# Mutating a nanobody against a gamma-glutamylcyclotransferase family protein

The target is a gamma-glutamylcyclotransferase family protein from unclassified Planctomycetaceae, possibly a single domain of it.

Target sequence: MTDVESIFVYGSLRTGMPQHSLLAGARFLGETLTLAEFTLFDTGEWPAAITGGKTAITGEVYAVPKDRLVEIDRYERHPSFFRRTQVMLADRRSAWMWIYVAQIQPHWRSLDCGCWQMT

Starting nanobody, numbered sequentially along the chain: QVKLQQSGGGLVQPGGSLRLSCAASESISNLLAMGWYRQAPGNQRELVATITVLGFTNYADSVKGRFTISRDNAKNTVYLQMNNLEPGDTAVYYCNLLLKTGGGSYEDYWGQGTQVTVSS

The predicted pose of the binder on its target:
């Protein structure tokens, strides 16, 4: 068994989104929700999830090898822009999630539904 | 305070089917997910299947393709349809609700357990 990690993606890495190819070959493990502990912003170009809210975020779970995790970290500019954080999902799985930790901009809008779509 | 009432267990031969039910005493506004767990003697309780409030499902590998979780919101009930049962499925099955309380914590609510025995 190779070293694999579960990841939860809620933005541009999801199925049908512009950066999904970064997950090429990864095994899809289904859709699910986070716990309702986040705020989700639409920045106009990508979503930013922060801790400290009441929203359960909708997303997709994938199994990836550890070296892919490093590639995703680079894309997300971990740890200063997004921080890879172990979270509990509503279906009781644990997964890595890239949580936004940089400065929040005043014009960003919250997405109370917990789901992001490209405009 | 939510009470959970389970039914539907029993003794069945290998290859048989059972349907477990778990009814909540009232509608649940802060429900995040429902699930089924099982515990065989001498083992830890293990996850069998989950269904989120939006209907997303997840299954343990050992039951995938044989078991189906579903819910009936009008009846506040979650079901587990178990097909092609094997002796390794013998266990006490527990339903579970995951709720967010008014204090901001998550709490687990458990049913009383239902024995399922698969024996030739």
């Amino acid at each position: 068994m190779t070293d694999v990690e579960s990841i939860f993606v809620y933005g541009s890495l999801r199925t049908g989104m512009p950066q999904h190819s970064l997950l090429a070959g990864a095994r899809f493990l289904g859709e699910t929700l986070t716990l309702a502990e986040f705020t989700l912003f639409d920045t106009g170009e990508w979503p930013a999830a922060i801790t400290g809210g009441k929203t359960a975020i909708t997303g997709e779970v994938y199994a990836v090898p550890k070296d892919r995790l490093v590639e995703i970290d680079r894309y997300e500019r971990h740890p200063s822009f997004f921080r890879r954080t172990q979270v509990m999902l509503a279906d009781r799985r644990s997964a890595w999630m890239w949580i936004y930790v940089a400065q929040i901009q005043p014009h960003w809008r919250s997405l109370d539904c917990g789901c992001w779509q490209m405009t | 305070q939510v009470k959970l009432q389970q039914s539907g267990g029993g003794l069945v031969q290998p290859g048989g089917s059972l349907r477990l039910s778990c009814a909540a005493s009232e509608s649940i506004s802060n429900l995040l997910a429902m699930g089924w767990y099982r515990q065989a003697p001498g083992n830890q309780r293990e996850l069998v299947a989950t269904i989120t409030v939006l209907g997303f499902t997840n299954y343990a590998d050992s039951v995938k393709g044989r078991f189906t979780i579903s819910r009936d919101n009008a009846k506040n009930t979650v079901y587990l349809q178990m097909n092609n049962l094997e002796p390794g499925d013998t266990a006490v099955y527990y339903c579970n609700l995951l709720l967010k309380t008014g204090g901001g914590s998550y709490e687990d609510y458990w049913g009383q357990g239902t024995q399922v025995t698969v024996s030739s």

All the structures and binding effects described here are computed predictions, not measurements.

1. G103P and G104M, made together in the nanobody's CDR3 loop, come out ahead of the starting design in the prediction. Neither glycine had a lasting contact with the target. Now Pro103 grazes the target's Ala36, and Met104 rests against its Glu37. Proline may restrain a flexible loop while methionine adds contact surface, but the gain cannot be assigned to either alone. This candidate becomes the incumbent, and both mutations carry forward.

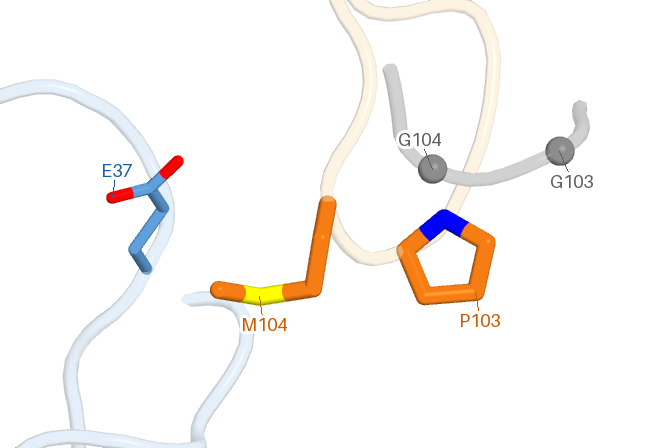
G103P and G104M near the target's Glu37, with old side chains in gray, new ones in orange and target residues in blue. In every panel, a dashed line is a polar contact in that particular model; the text counts only contacts that most of the models share.

2. T52G, in CDR2, is predicted to destabilize the complex severely. Thr52 lies against the target's Leu33, a contact that glycine, with no side chain, cannot keep. The nanobody shifts: its Leu54 trades the target's Leu33 for Ala36, its Phe56 leaves Glu31, and its Thr50 leaves Asp91. New contacts, including a hydrogen bond from the binder's Tyr37 to the target's Arg92, do not compensate. The small threonine probably helps seat the whole of CDR2.

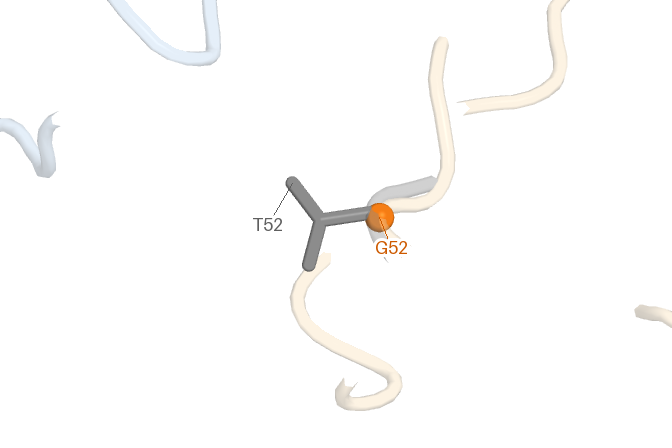
T52G, with the old binder laid onto the new pose and no target residue close enough to be drawn.

3. With K100T in CDR3, the candidate falls far behind the incumbent in the prediction. Lys100 leans on the target's Ala36 and hydrogen-bonds to its backbone, whereas Thr100 only brushes that residue. The binder's Tyr106 also loses its contact with the target's Glu37, though it picks up Ala36, and Tyr37 again bonds to the target's Arg92. Threonine can donate a hydrogen bond too, so the likely problem is that it is too short to reach the backbone.

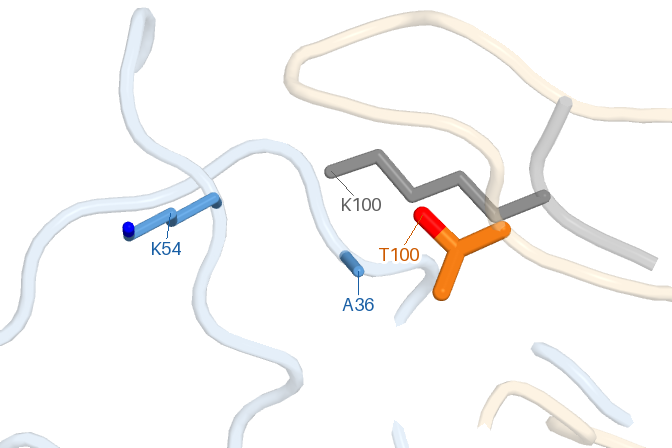
K100T beside the target's Ala36 and Lys54.

4. Pairing L98W with Y106F, both in CDR3, gives a much poorer predicted binder. In the incumbent, Leu98 sits against the target's Arg92, while Tyr106 covers Leu35 and Glu37 and hydrogen-bonds to the backbone of Ala36. The candidate cannot be placed on the target with confidence, so there are no new contacts to read. One mutation adds bulk and the other removes a hydroxyl, and this pair alone cannot show which matters.

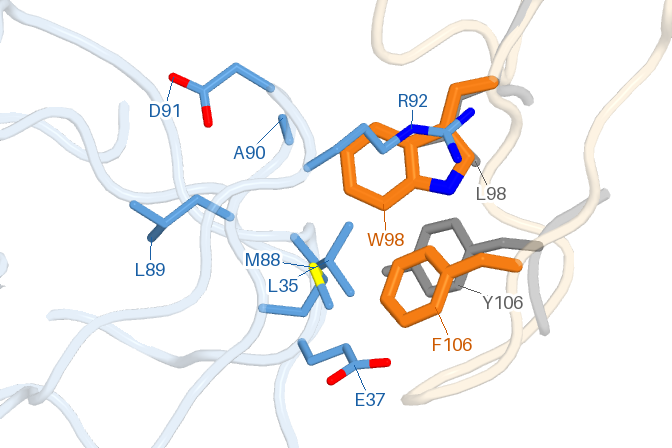
L98W and Y106F laid onto the earlier design's pose, near target residues including Leu35, Glu37 and Arg92.

5. Y106F on its own is predicted to be strongly deleterious, and again no reliable binding arrangement emerges. Phenylalanine keeps the ring that lay against the target's Leu35 and Glu37 and lacks only the hydroxyl. That points to the hydrogen bond with the backbone of the target's Ala36 as an important anchor. It also shows that Y106F would have been enough to set the previous candidate back.

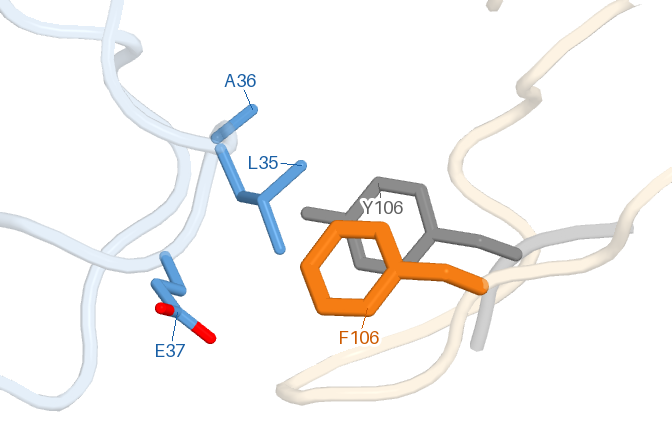
Y106F beside the target's Leu35, Ala36 and Glu37.

6. A candidate combining P103L and Y106F is expected to be a far weaker binder than the incumbent. Pro103 had only a glancing contact with the target's Ala36, and leucine offers a larger, more mobile side chain there. The modelled complex is too uncertain to show whether it finds a partner. Since Y106F is already so costly, we learn only that Leu103 does not rescue it.

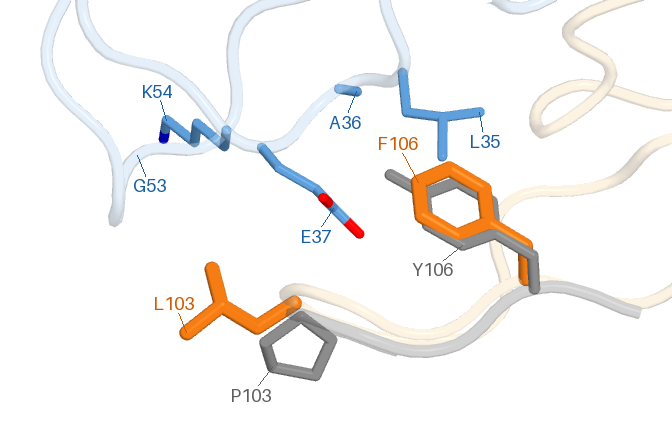
P103L and Y106F laid onto the earlier design's pose, near the target's Leu35, Ala36, Glu37, Gly53 and Lys54.

7. In CDR1, L32H comes out far behind in the prediction. The binder's Leu32 nestles against the target's Leu35 and Ala90, both nonpolar, while the histidine version has no dependable position on the target. Histidine is flat and polar, and burying its ring nitrogens without hydrogen-bond partners is costly. A plausible reading is that this patch prefers an aliphatic side chain.

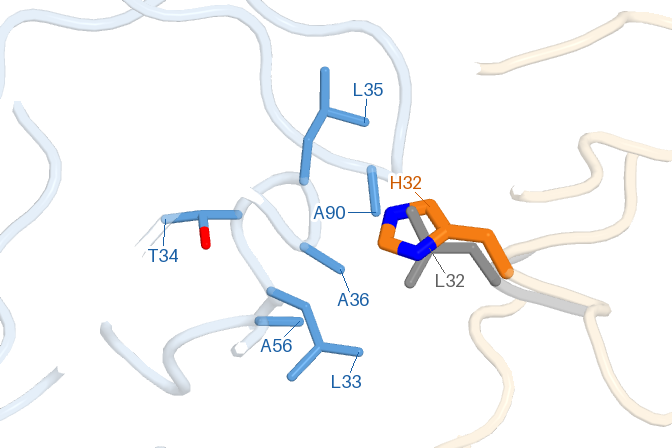
L32H laid onto the earlier design's pose, among target residues including Leu33, Leu35 and Ala90.

8. The prediction for L98R is a large destabilization of the complex. The binder's Leu98 lies against the target's Arg92, and with arginine in its place no convincing complex is found. The mutation brings a longer side chain into this space and sets one positive charge beside another. Crowding, repulsion or both could be responsible.

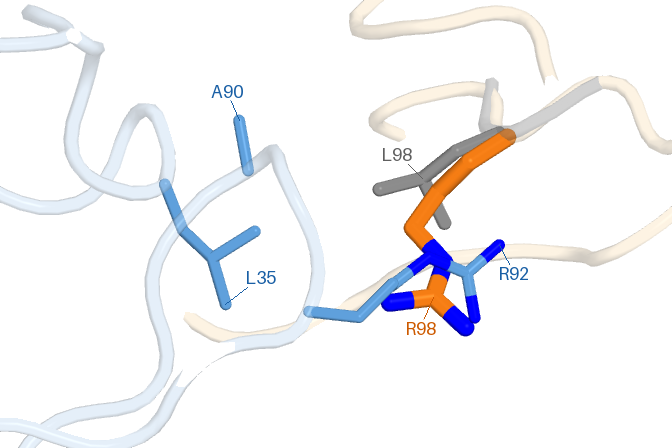
L98R laid onto the earlier design's pose, near the target's Leu35, Ala90 and Arg92.

9. L98W by itself is a much poorer predicted binder as well. Where leucine touched the target's Arg92, tryptophan also spreads over Leu35, Met88 and Ala90. The binder's Thr50 gains a hydrogen bond to the backbone of the target's Asp91 and a contact with Arg92, and its Thr52 reaches Ala90. However, the binder's Tyr106 loses its hydrogen bond to the target's Ala36 backbone. The bulky ring may pull CDR3 off that anchor, a reminder that a broader contact is not necessarily a better one.

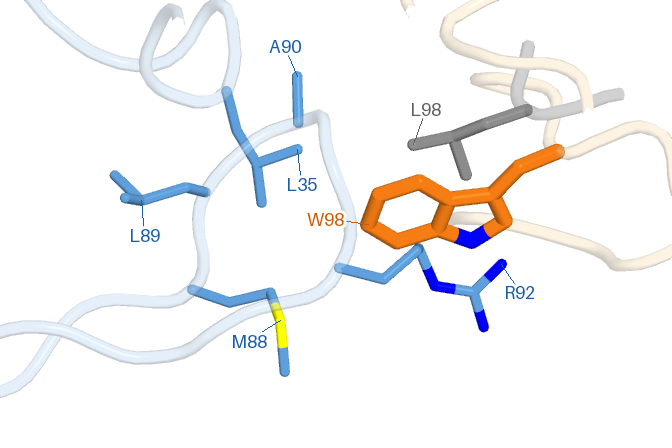
L98W with the target's Leu35, Met88, Leu89, Ala90 and Arg92.

10. F56Y in CDR2, together with Y106F, is predicted to be highly deleterious. The binder's Phe56 normally lies across the target's strand residues Glu31, Thr32, Leu33 and Thr58. This candidate adds a hydroxyl to that ring and removes the one at position 106, and how it would dock is left unresolved. Y106F could account for the whole loss, so the effect of Tyr56 is unknown.

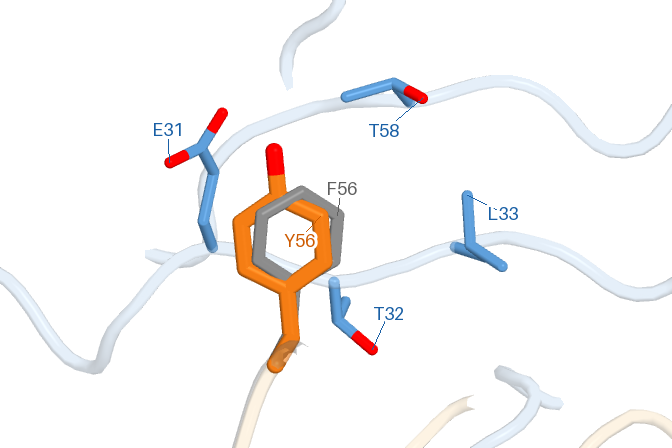
F56Y laid onto the earlier design's pose, beside the target's Glu31, Thr32, Leu33 and Thr58.

11. N96E, at the base of CDR3, is expected to make a much weaker binder. Asn96 hydrogen-bonds to the target's Arg92. Glutamate could in principle turn that into a salt bridge, yet the prediction finds no trustworthy arrangement. The binder's Asp108 already pairs with Arg92, so another acid may be unwelcome, or glutamate may simply be too long. Opposite charges help only when the geometry suits them.

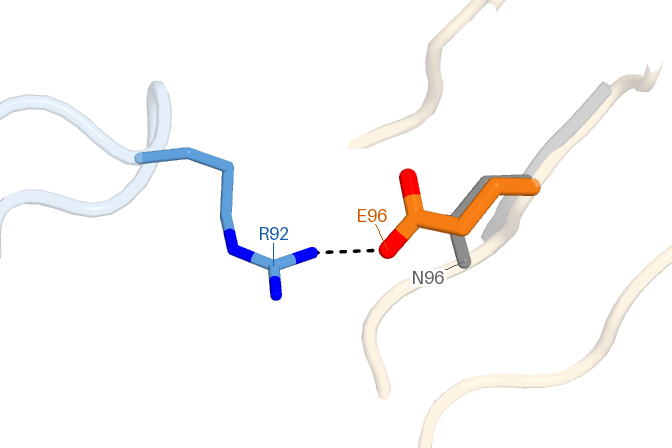
N96E beside the target's Arg92.

12. Introducing T52F and L54Y into CDR2 leaves the candidate far behind in the prediction. The binder's Thr52 and Leu54 both rest on the target's Leu33, and with aromatic rings at both positions the nanobody has no well-defined placement. The rings may overfill the space around that leucine, although neither mutation is tested separately.

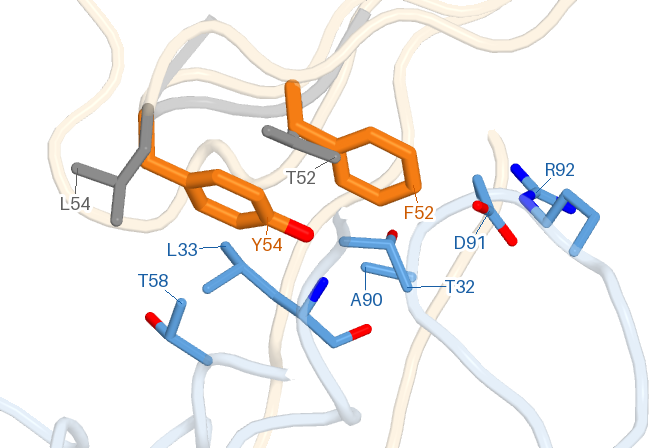
T52F and L54Y laid onto the earlier design's pose, near target residues including Thr32, Leu33, Thr58 and Ala90.

13. K100R is predicted to stabilize the complex relative to the incumbent. Arg100 keeps the hydrogen bond that lysine made to the target's Ala36 backbone and adds a salt bridge with Glu37. The backbone of the binder's Met104 now hydrogen-bonds to Glu37 too. Arginine's long reach and broad guanidinium group probably let it serve both target residues at once, which fits the loss seen with the short threonine. This candidate is the new incumbent, carrying Arg100 forward with Pro103 and Met104.

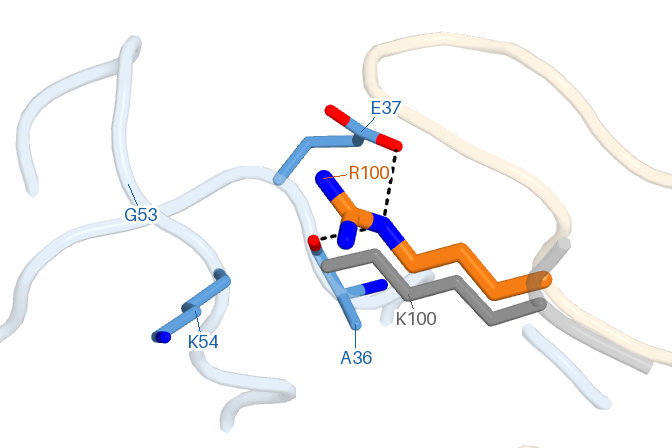
K100R with the target's Ala36, Glu37, Gly53 and Lys54.

14. L54D plus Y106K yields a far poorer predicted binder than the new incumbent. There, Tyr106 covers the target's Leu35 and Glu37 and hydrogen-bonds to both Glu37 and the Ala36 backbone. Lys106 keeps the Leu35 contact and forms a salt bridge with Glu37, but loses the backbone bond. Asp54 gives up leucine's contact with the target's Leu33 and only skims Ala36 and Ala56. The nanobody shifts, and its Leu32, Thr50 and Thr52 part from the target's Leu35, Asp91 and Leu33, respectively. The salt bridge seems a poor exchange for all that, though either mutation could be driving the shift.

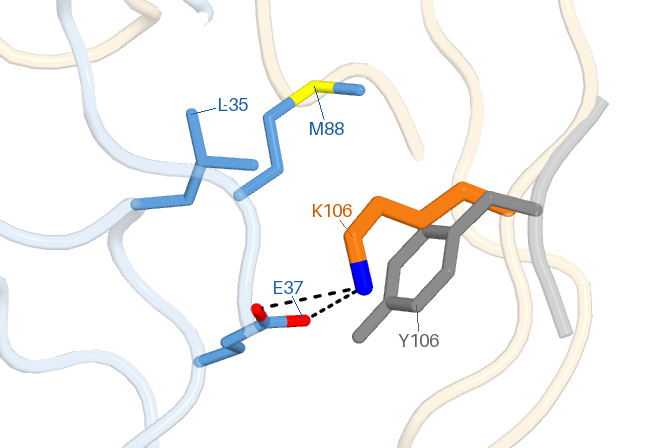
Y106K near the target's Leu35, Glu37 and Met88, with the old binder laid onto the new pose.

15. Alone, Y106K is predicted to destabilize the complex greatly, and the nanobody cannot be positioned reliably. The loss therefore does not require Asp54. Lysine complements the charge of the target's Glu37, but lacks tyrosine's flat ring and rigidly held hydroxyl. Taken with the phenylalanine result, this suggests that position 106 needs a hydrogen-bond donor precisely aimed at the target's Ala36 backbone.

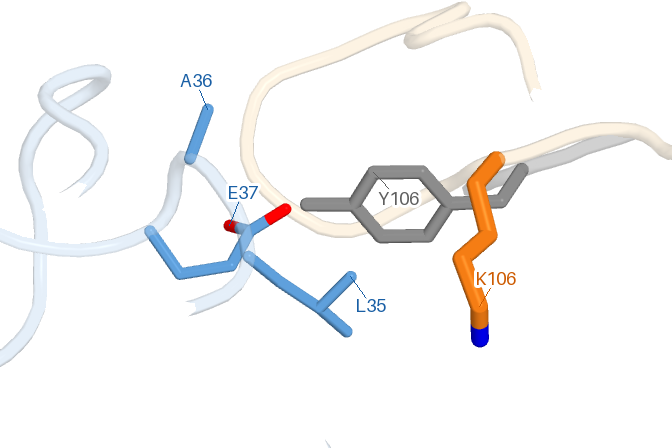
Y106K laid onto the earlier design's pose, beside the target's Leu35, Ala36 and Glu37.

16. The CDR2 pair F56Y and N58Y comes out behind in the prediction, by a clear but not drastic margin. Tyr56 retains the target's Leu33 but loses Glu31, Thr32 and Thr58. The binder's Tyr58 touches the target's Ala90 and Asp91, where asparagine touched Asp91 and Arg93. The nanobody moves, bringing its Leu47 and Thr50 onto the target's Arg92, while Thr50 leaves Asp91 and both Thr52 and Leu54 leave Leu33. A weaker hold on the strand around Leu33 may explain the result, but the two mutations cannot be separated.

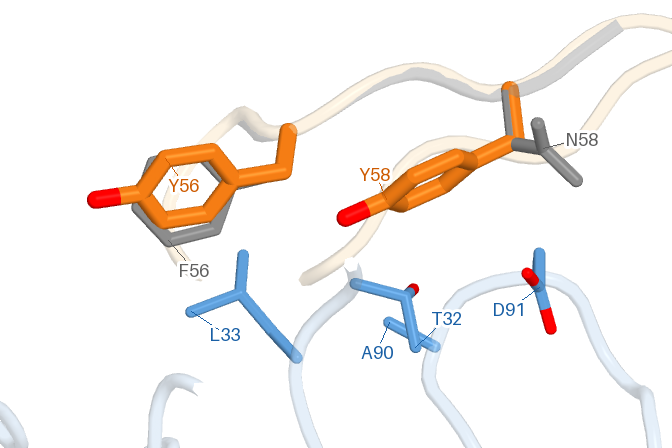
F56Y and N58Y near the target's Thr32, Leu33, Ala90 and Asp91, with the old binder laid onto the new pose.

17. Combining F56Y with Y106K is expected to give a much weaker binder. The candidate alters both the ring on the target's Glu31–Leu33 strand and the anchor at its Leu35–Glu37 loop, and no credible docking results. Y106K does this without help, so Tyr56 offers no rescue but cannot be blamed on this evidence.

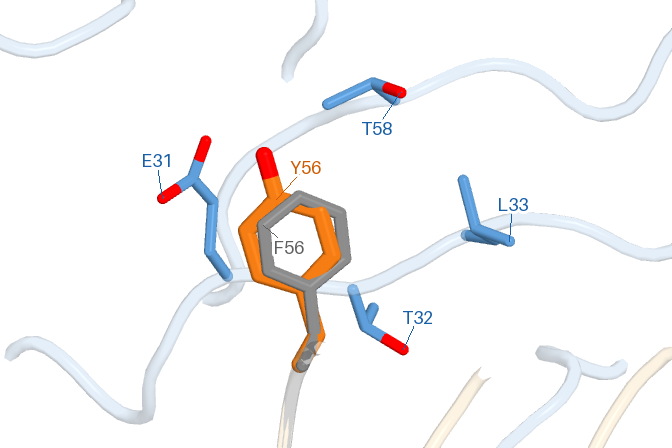
F56Y laid onto the earlier design's pose, next to the target's Glu31, Thr32, Leu33 and Thr58.

The best design overall is candidate 13, which carries K100R, G103P and G104M. It is a far better predicted binder than the starting nanobody, and its modelled interface is moderately confident.

Final sequence: QVKLQQSGGGLVQPGGSLRLSCAASESISNLLAMGWYRQAPGNQRELVATITVLGFTNYADSVKGRFTISRDNAKNTVYLQMNNLEPGDTAVYYCNLLLRTGPMSYEDYWGQGTQVTVSS

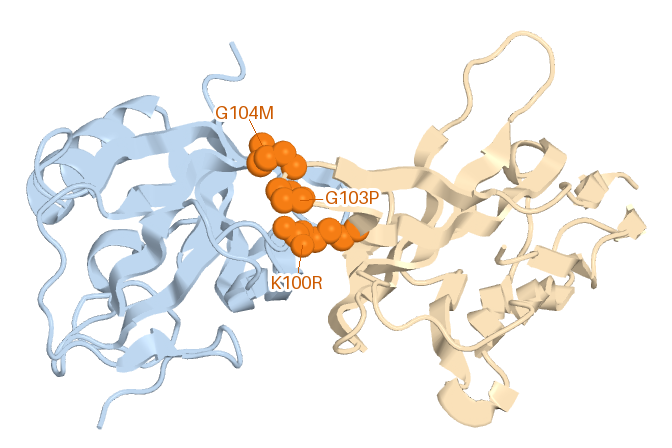
The whole final complex, with the target in pale blue, the binder in pale orange and the side chains that differ from the start as orange spheres.

So what does this target want? At its Leu35–Glu37 loop, the predictions favor a binder that hydrogen-bonds to the Ala36 backbone and engages Glu37. That means tyrosine at binder position 106 and a long, positively charged side chain at 100, with arginine preferred to lysine. Pro103 and Met104 are favored as a pair over the original glycines.

Around the target's Arg92, the predictions favor a compact leucine at binder position 98 and a neutral asparagine at 96, alongside the salt bridge from Asp108, which was never varied. The target's Leu35 suits the binder's nonpolar Leu32, and the strand around its Leu33 is held by the binder's Thr52, Leu54 and Phe56. The binder's Thr50, also never varied, and Asn58 meet the target's Asp91. Evidence for Leu54, Phe56 and Asn58 is weaker, since they were only changed alongside other mutations.

The predictions argue against replacing the binder's Tyr106 with phenylalanine or lysine, shortening positions 52 or 100, putting histidine at 32 or glutamate at 96, and enlarging position 98. Above all, they disfavor extra bulk or a new salt bridge when it comes at the cost of a hydrogen bond to the target's Ala36 backbone.